# Fitting an antibody to a bacterial YCII-related protein

How can one binder satisfy acidic, basic and oily groups at once? This site on a bacterial YCII-related domain-containing protein mixes glutamate, arginine and methionine across helices and loops. Charged groups need polar partners when water is displaced, while oily ones favor close packing.

Target sequence: MKKYLVLYRSEAALSGMTVSEMFARSTPEQMEAGMGAWRAWHEKCGGAVVDLGAPLDKSTAVAAGSEAPSKTSITGYTLLQAGSLEEAVSLMKDHPHFRAPGASVQILECIAMPGM

Starting antibody Fv: VH: QVQLTESGPGLVAPSQSLSITCTVSGFSLTDYAIHWVRQPPGKGLEWLVVIIFDDLKAYNSALKSRLSISKDNSKSQVFLKMNSLQTDDTAMYYCARDIDLDYWGQGTTLTVSS VL: DIELTQSPATLSVTPGDSVSLSCRASQSVSFFLHWYQQKSHESPRLLIKYDTTRESGIPSRFSGSGSGTDFTLSINSVETEDFGMYFCQQVWYGSSTFGGGTKLEIK

In silico complex, binder last:
């Protein structure tokens, strides 16, 4: 079993619609429908979800000698375990995140540090 | 100055393919999505496709089998291709920036006729 | 696909009148709705994004309101430069779609 970092991405985040703003403008009914869809997906995945993760908001880019607020399409993360990248991709099929236009995910294989 | 400019063939025969280029300036294609929208003469707007900054794509479901989109970040260009053209594909074709379509090109007319 | 129905198809008004343009969605689009103006022989221009947020440079006489399935673009005291087509667009679910448009014309 390997671990896979899933980064949720949204075109709306790049245009300034933060996750915090989206939550603030959502009705209780909209929030429950979204959370219900995520719970159903989580139950379907079972033990393959190592960490359901969190929504992500503000970002800052840091380099040697500088830092600034940055644009990012990343709005959340989840940590999965699966036997292969193909299996991890399969677990994301029909994920509620994809219901929005411009929604995507990036899936990265976590590798062991040498000697660990 | 944010600017988008479409260029295309103008007149194409039925069953042929369309290729249109959107050239952008004033921003980087690594930071912004580009959408394609068309407008038949005297009619409304139809969204076609988006290419986002990481080369992922989403298509109008009714047209998906005929559309392809690609880009060259170093040339600041986005390329739209549509296959199997018919006369009802005659329209003004626009490229526009981001999900809110905050900047539009001037459009390029495609006429599909014998 | 989510269908957007704009009404009325045409509004004939005198400059100085106030008007409301309707956009109805076949299912909820939350607040993910944009409004555009298109003058004759011009490209569309973004007016209102995300239901209520006026784009920079858009006059305050334009405002958006509504929720879920029923949205309204209001123009207080129409000016001669406001005549043209108005389109709504949803960016909430599936393929993005536009309404059929409302033509605002001089009476």

H: and L: mark the binder's heavy and light chains, each numbered sequentially, and unprefixed residues belong to the target. All structures and outcomes here come from computation, not experiment.

Initially, the heavy chain gathers around Glu11, while the light chain meets Met17, Met22, Arg25 and Arg99. Each round mutates the running best and is compared with it.

## Round 1

What follows from L:T52N in CDR-L2 and L:G94E in CDR-L3?

Prediction: The effect is positive, and both are kept. L:Asn52 only grazes Arg25, as threonine did, and position L:94 loses its backbone hydrogen bond to Arg99. However, L:Asp51 gains a salt bridge to Arg25 and L:Trp92 packs against Pro101, so the benefit may be indirect.

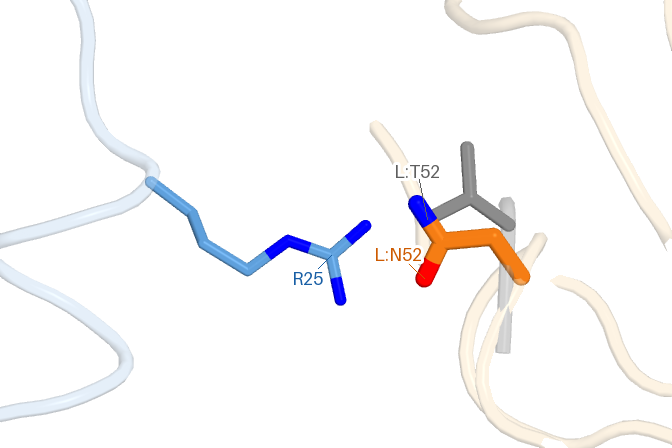
L:T52N beside Arg25, with the old side chain gray, the new one orange and target residues blue. Throughout, dashed lines are the polar contacts of just the one model drawn; the description keeps to bonds found in a majority of the models.

## Round 2

How do H:F53Q in CDR-H2 and L:Y50S in CDR-L2 fare?

Prediction: The variant scores far below the running best, with no reliable pose. H:Phe53 had covered residues including Arg9, Leu14 and Ser73, while L:Tyr50 lay against Met17 and hydrogen-bonded to Ser15. Removing both rings plausibly costs too much packing.

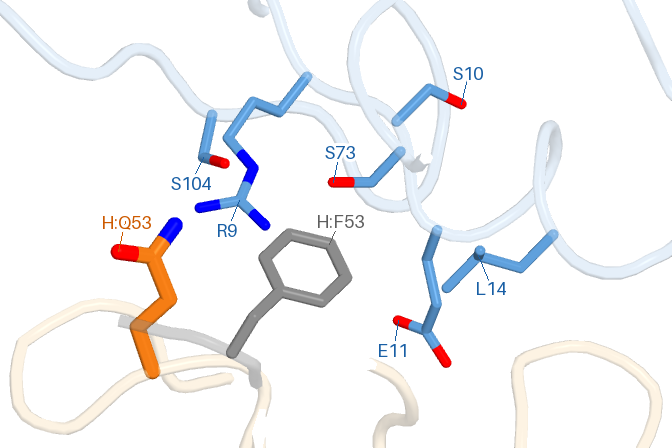
H:F53Q laid onto the earlier pose, near Arg9, Glu11, Leu14 and Ser73.

## Round 3

What about H:V50I in CDR-H2 with H:D98Y in CDR-H3?

Prediction: The pair comes out far behind, and its placement is uncertain. H:Val50 had skimmed Glu11, and H:Asp98 had touched Leu14 near that same acid. Tyrosine removes a like-charge pairing, but two larger side chains may crowd Glu11.

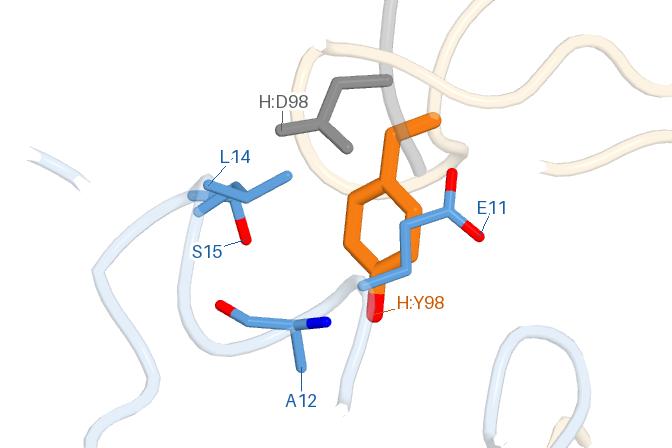
H:D98Y with Glu11, Ala12, Leu14 and Ser15.

## Round 4

What happens with L:W92F and L:S96P, both in CDR-L3?

Prediction: This is expected to be a stronger binder, and both mutations stay. The pose shifts. Where tryptophan met Pro101, L:Phe92 lies against Arg99 and hydrogen-bonds to it through the backbone. Position L:96 still has no steady contact, though proline may stiffen the loop. L:Tyr93 gains packing on Arg99 and H:Asp31 a backbone bond to Lys71, while H:Phe53 loses some packing.

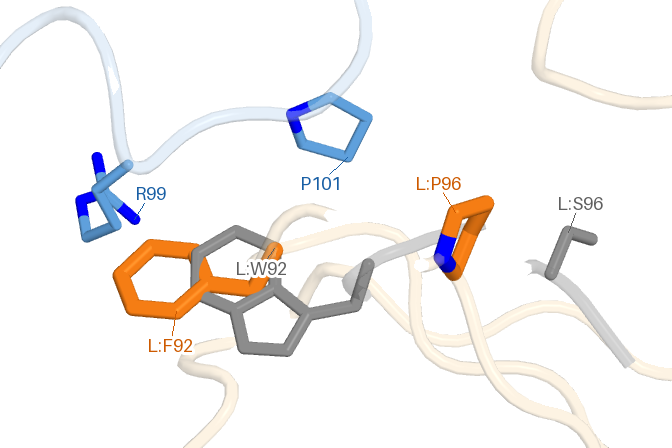
L:W92F and L:S96P with Arg99 and Pro101.

## Round 5

Where do H:I99F in CDR-H3 and L:D51P in CDR-L2 lead?

Prediction: The effect is strongly negative, leaving no dependable pose. H:Ile99 had packed against Glu11 and Pro101, with a backbone bond to Glu11, and a ring may not fit there. L:Asp51 had only brushed Arg25, but proline removes its charge and could distort the loop.

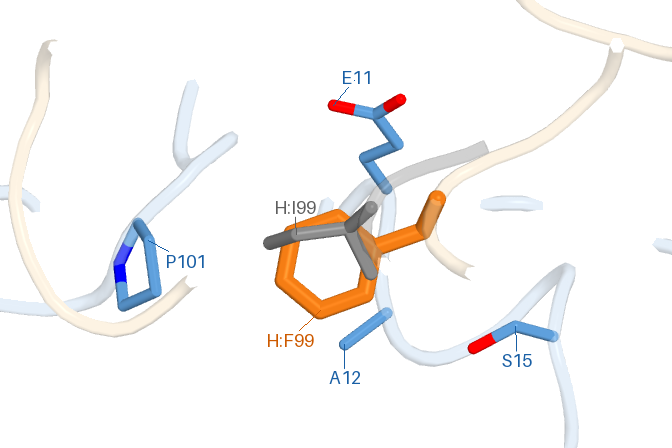
H:I99F with Glu11, Ala12, Ser15 and Pro101.

## Round 6

How does the design respond to H:A33K in CDR-H1 and H:L56R in CDR-H2?

Prediction: It is far inferior by the score and cannot be placed with confidence. H:Ala33 had rested against Glu11, and H:Leu56 against the strand residue Ser104. Lysine could in principle pair with Glu11, but these long cations may lack room.

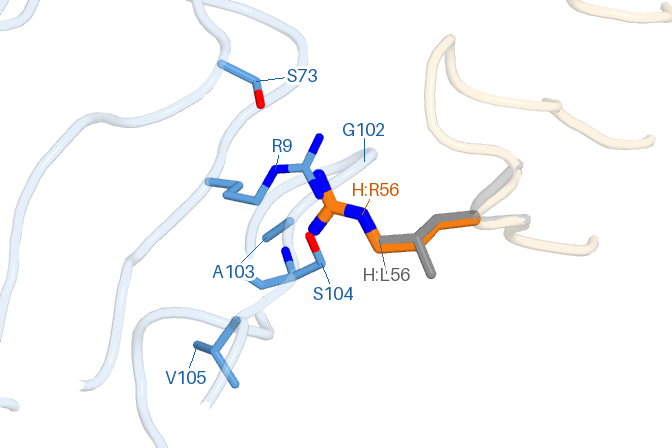
H:L56R laid onto the earlier pose, near Arg9, Ser73 and Ser104.

## Round 7

What results from H:I52P in CDR-H2 and H:D98R in CDR-H3?

Prediction: The variant comes out far behind. Proline gives up H:Ile52's packing on Glu11. Arginine removes the like charge near Glu11, yet settles against Ser15 without forming a salt bridge. The pose moves, losing hydrogen bonds to Lys71 and Gly102.

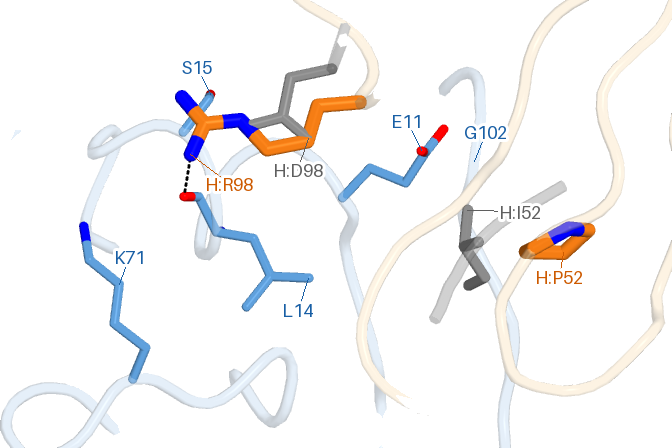
H:D98R and H:I52P with Glu11, Ser15, Lys71 and Gly102.

## Round 8

What is the effect of H:A33S in CDR-H1 with H:F53T in CDR-H2?

Prediction: The pair scores above the running best and replaces it. H:Ser33 keeps alanine's packing on Glu11 and adds a hydrogen bond, as a small hydroxyl suits a carboxylate. H:Thr53 gives up the ring's contacts with Leu14 and Ser73, so that ring appears dispensable. H:Ile52 also reaches Gly102, and H:Asp98 bonds to Ser15.

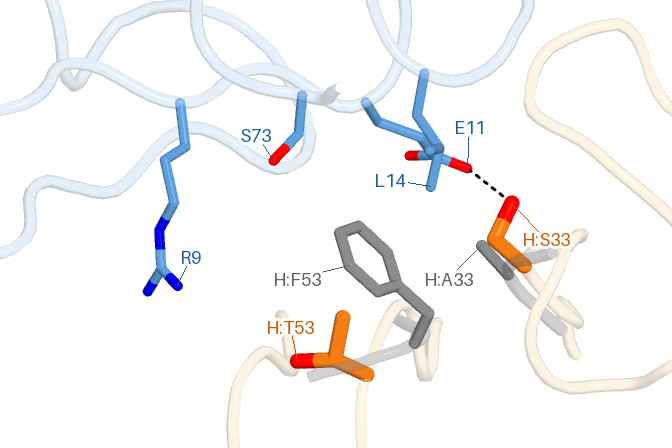
H:F53T and H:A33S with Arg9, Glu11, Leu14 and Ser73.

## Round 9

What do H:L56I in CDR-H2 and L:S95P in CDR-L3 bring?

Prediction: The design is superior by the score, and both carry forward. H:Ile56 packs against Ser104 as leucine did. Position L:95 has no lasting contact before or after, but L:Pro96 now meets Pro101, perhaps because consecutive prolines shape the loop.

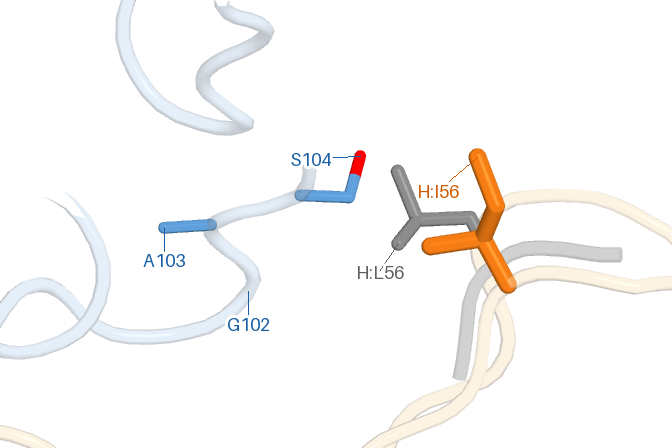
H:L56I with Gly102, Ala103 and Ser104.

## Round 10

How do H:I34V in CDR-H1 and H:I99L in CDR-H3 compare?

Prediction: They come out about level, and neither is kept. Position H:34 stays off the target. H:Leu99 preserves packing on Glu11 and Ala12 and adds a backbone bond to Glu11, suggesting that either isomer fits. A new H:Asp54 salt bridge to Arg9 brings no net gain.

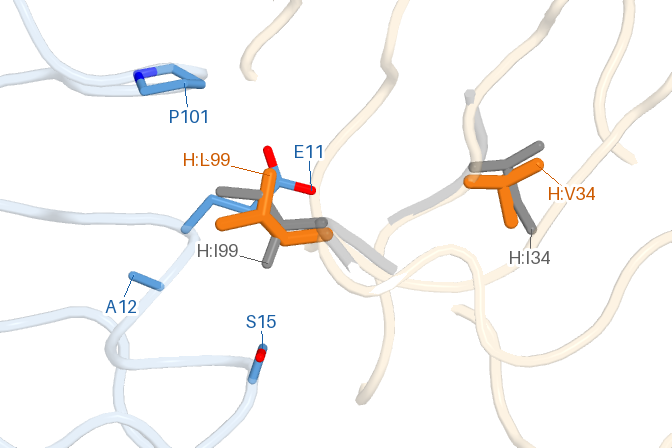
H:I99L and H:I34V with Glu11, Ala12, Ser15 and Pro101.

## Round 11

What comes of H:I52T in CDR-H2 and L:S30I in CDR-L1?

Prediction: The effect is roughly neutral, so the running best stands. H:Thr52 holds Glu11 but loses Gly102, and L:Ile30 trades a hydrogen bond to Gln30 for packing. H:Asp54 gains bonds to Arg9 and Ser73, perhaps offsetting those lost from H:His35 to Glu11 and H:Asp31 to Lys71.

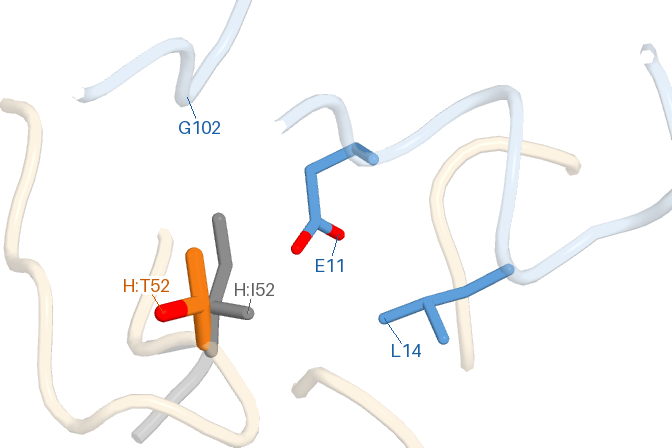
H:I52T with Glu11, Leu14 and Gly102.

## Round 12

What if H:D31N in CDR-H1 accompanies H:D98T in CDR-H3?

Prediction: A weaker binder is expected, and both are dropped. H:Asn31 loses the backbone bond to Lys71, along with a charge that may complement the lysine. H:Thr98 loses the hydrogen bond to Ser15, and H:Ile99 slips off Ala12. These losses apparently outweigh a new H:Asp54 salt bridge to Arg9.

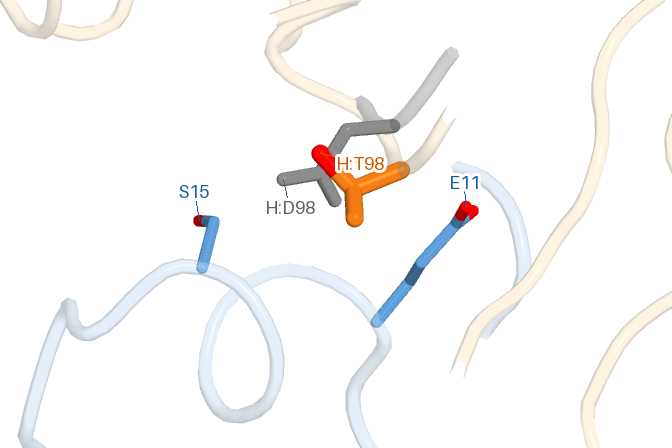
H:D98T with Glu11 and Ser15.

## Round 13

Where do H:D100E in CDR-H3 and L:F31Y in CDR-L1 leave the design?

Prediction: It scores about the same and is set aside. Either acid at H:100 only grazes Ser15. L:Tyr31 keeps the ring's packing on Met17 and Arg25 but loses Met22. L:Asp51 regains its salt bridge to Arg25 while H:Asp98 loses its Ser15 bond, so the changes may cancel.

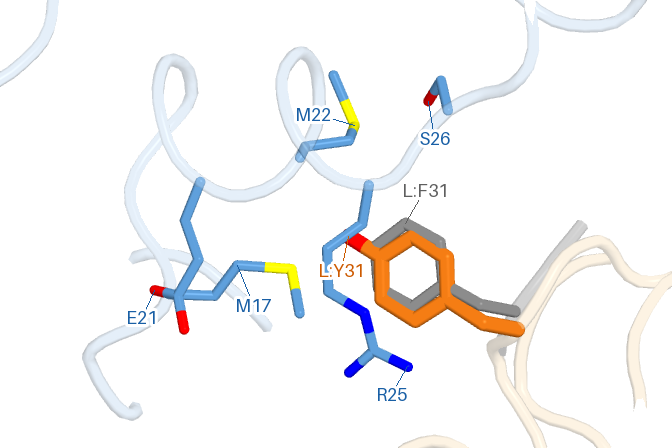
L:F31Y with Met17, Met22 and Arg25.

## Round 14

What follows from H:D98Q and H:D100G, both in CDR-H3?

Prediction: The outcome is essentially unchanged, and neither is adopted. H:Gln98 touches Ser15 without aspartate's hydrogen bond, H:Gly100 loses a marginal contact, and H:Ile99 leaves Ala12. Shedding two acids near Glu11 may compensate. The Ser15 bond seems nonessential, so its loss alone is unlikely to explain round 12.

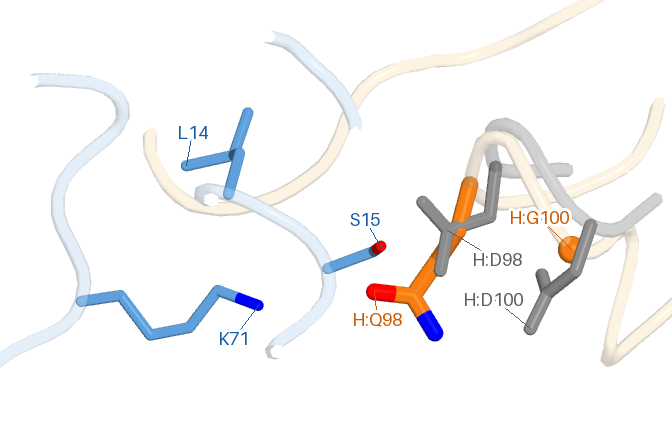
H:D98Q and H:D100G with Leu14, Ser15 and Lys71.

## Round 15

How do H:S33Y in CDR-H1 and L:S28R in CDR-L1 perform?

Prediction: The effect is strongly negative, with no trustworthy pose, and both are discarded. H:Ser33 had hydrogen-bonded to Glu11, whereas L:Ser28 had scarcely reached Gln30. Tyrosine retains a hydroxyl but is probably too bulky, although the arginine may also contribute.

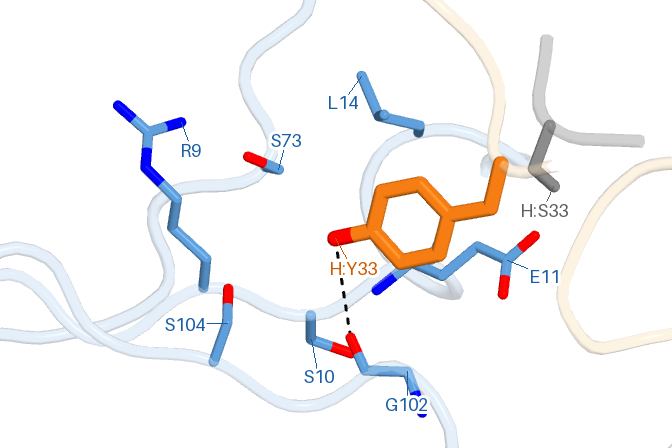
H:S33Y with Arg9, Glu11, Leu14 and Ser104.

## What this target wants

The best design overall emerges from round 9. It carries H:A33S, H:F53T, H:L56I, L:T52N, L:W92F, L:G94E, L:S95P and L:S96P, and is predicted to be a far stronger binder than the start, with a confidently modelled interface.

Final sequence: VH: QVQLTESGPGLVAPSQSLSITCTVSGFSLTDYSIHWVRQPPGKGLEWLVVIITDDIKAYNSALKSRLSISKDNSKSQVFLKMNSLQTDDTAMYYCARDIDLDYWGQGTTLTVSS VL: DIELTQSPATLSVTPGDSVSLSCRASQSVSFFLHWYQQKSHESPRLLIKYDNTRESGIPSRFSGSGSGTDFTLSINSVETEDFGMYFCQQVFYEPPTFGGGTKLEIK

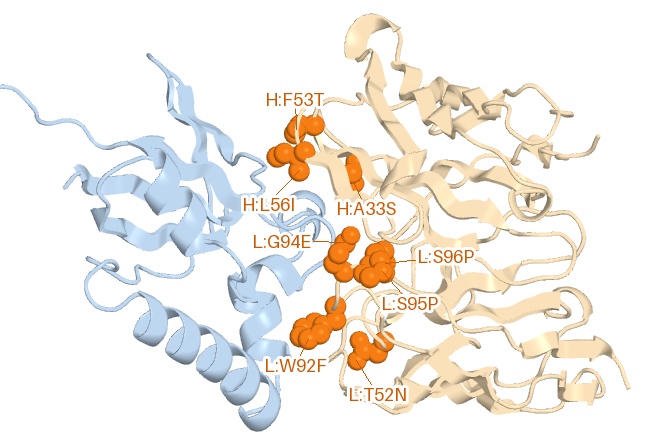
The final complex, with the target pale blue, the binder pale orange and side chains that differ from the start as orange spheres.

Because mutations come in pairs, individual preferences are inferences. Around Glu11, the predictions favor compact hydrogen-bond donors, H:Ser33 and H:His35, flanked by branched side chains at H:52 and H:99. H:Ile56 supplies aliphatic packing on Ser104. Aspartate suits H:31 beside Lys71, and aspartate or glutamine suits H:98 beside Ser15.

On the light chain, they favor aromatic rings at L:31, L:32 and L:50 over the Met17 and Met22 patch, and at L:92 and L:93 against Arg99. Prolines at L:95 and L:96 appear to help present that loop to Pro101, with L:Glu94 again bonding to the Arg99 backbone. Small polar residues complete the interface: L:Asn52 bonds to Arg25, and L:Ser30 and framework L:Ser67 to Gln30.

The predictions disfavor large rings or long cations around Glu11 (H:33, H:98 and H:99), arginine at H:56, proline at H:52 or L:51, and removing the H:53 and L:50 rings together.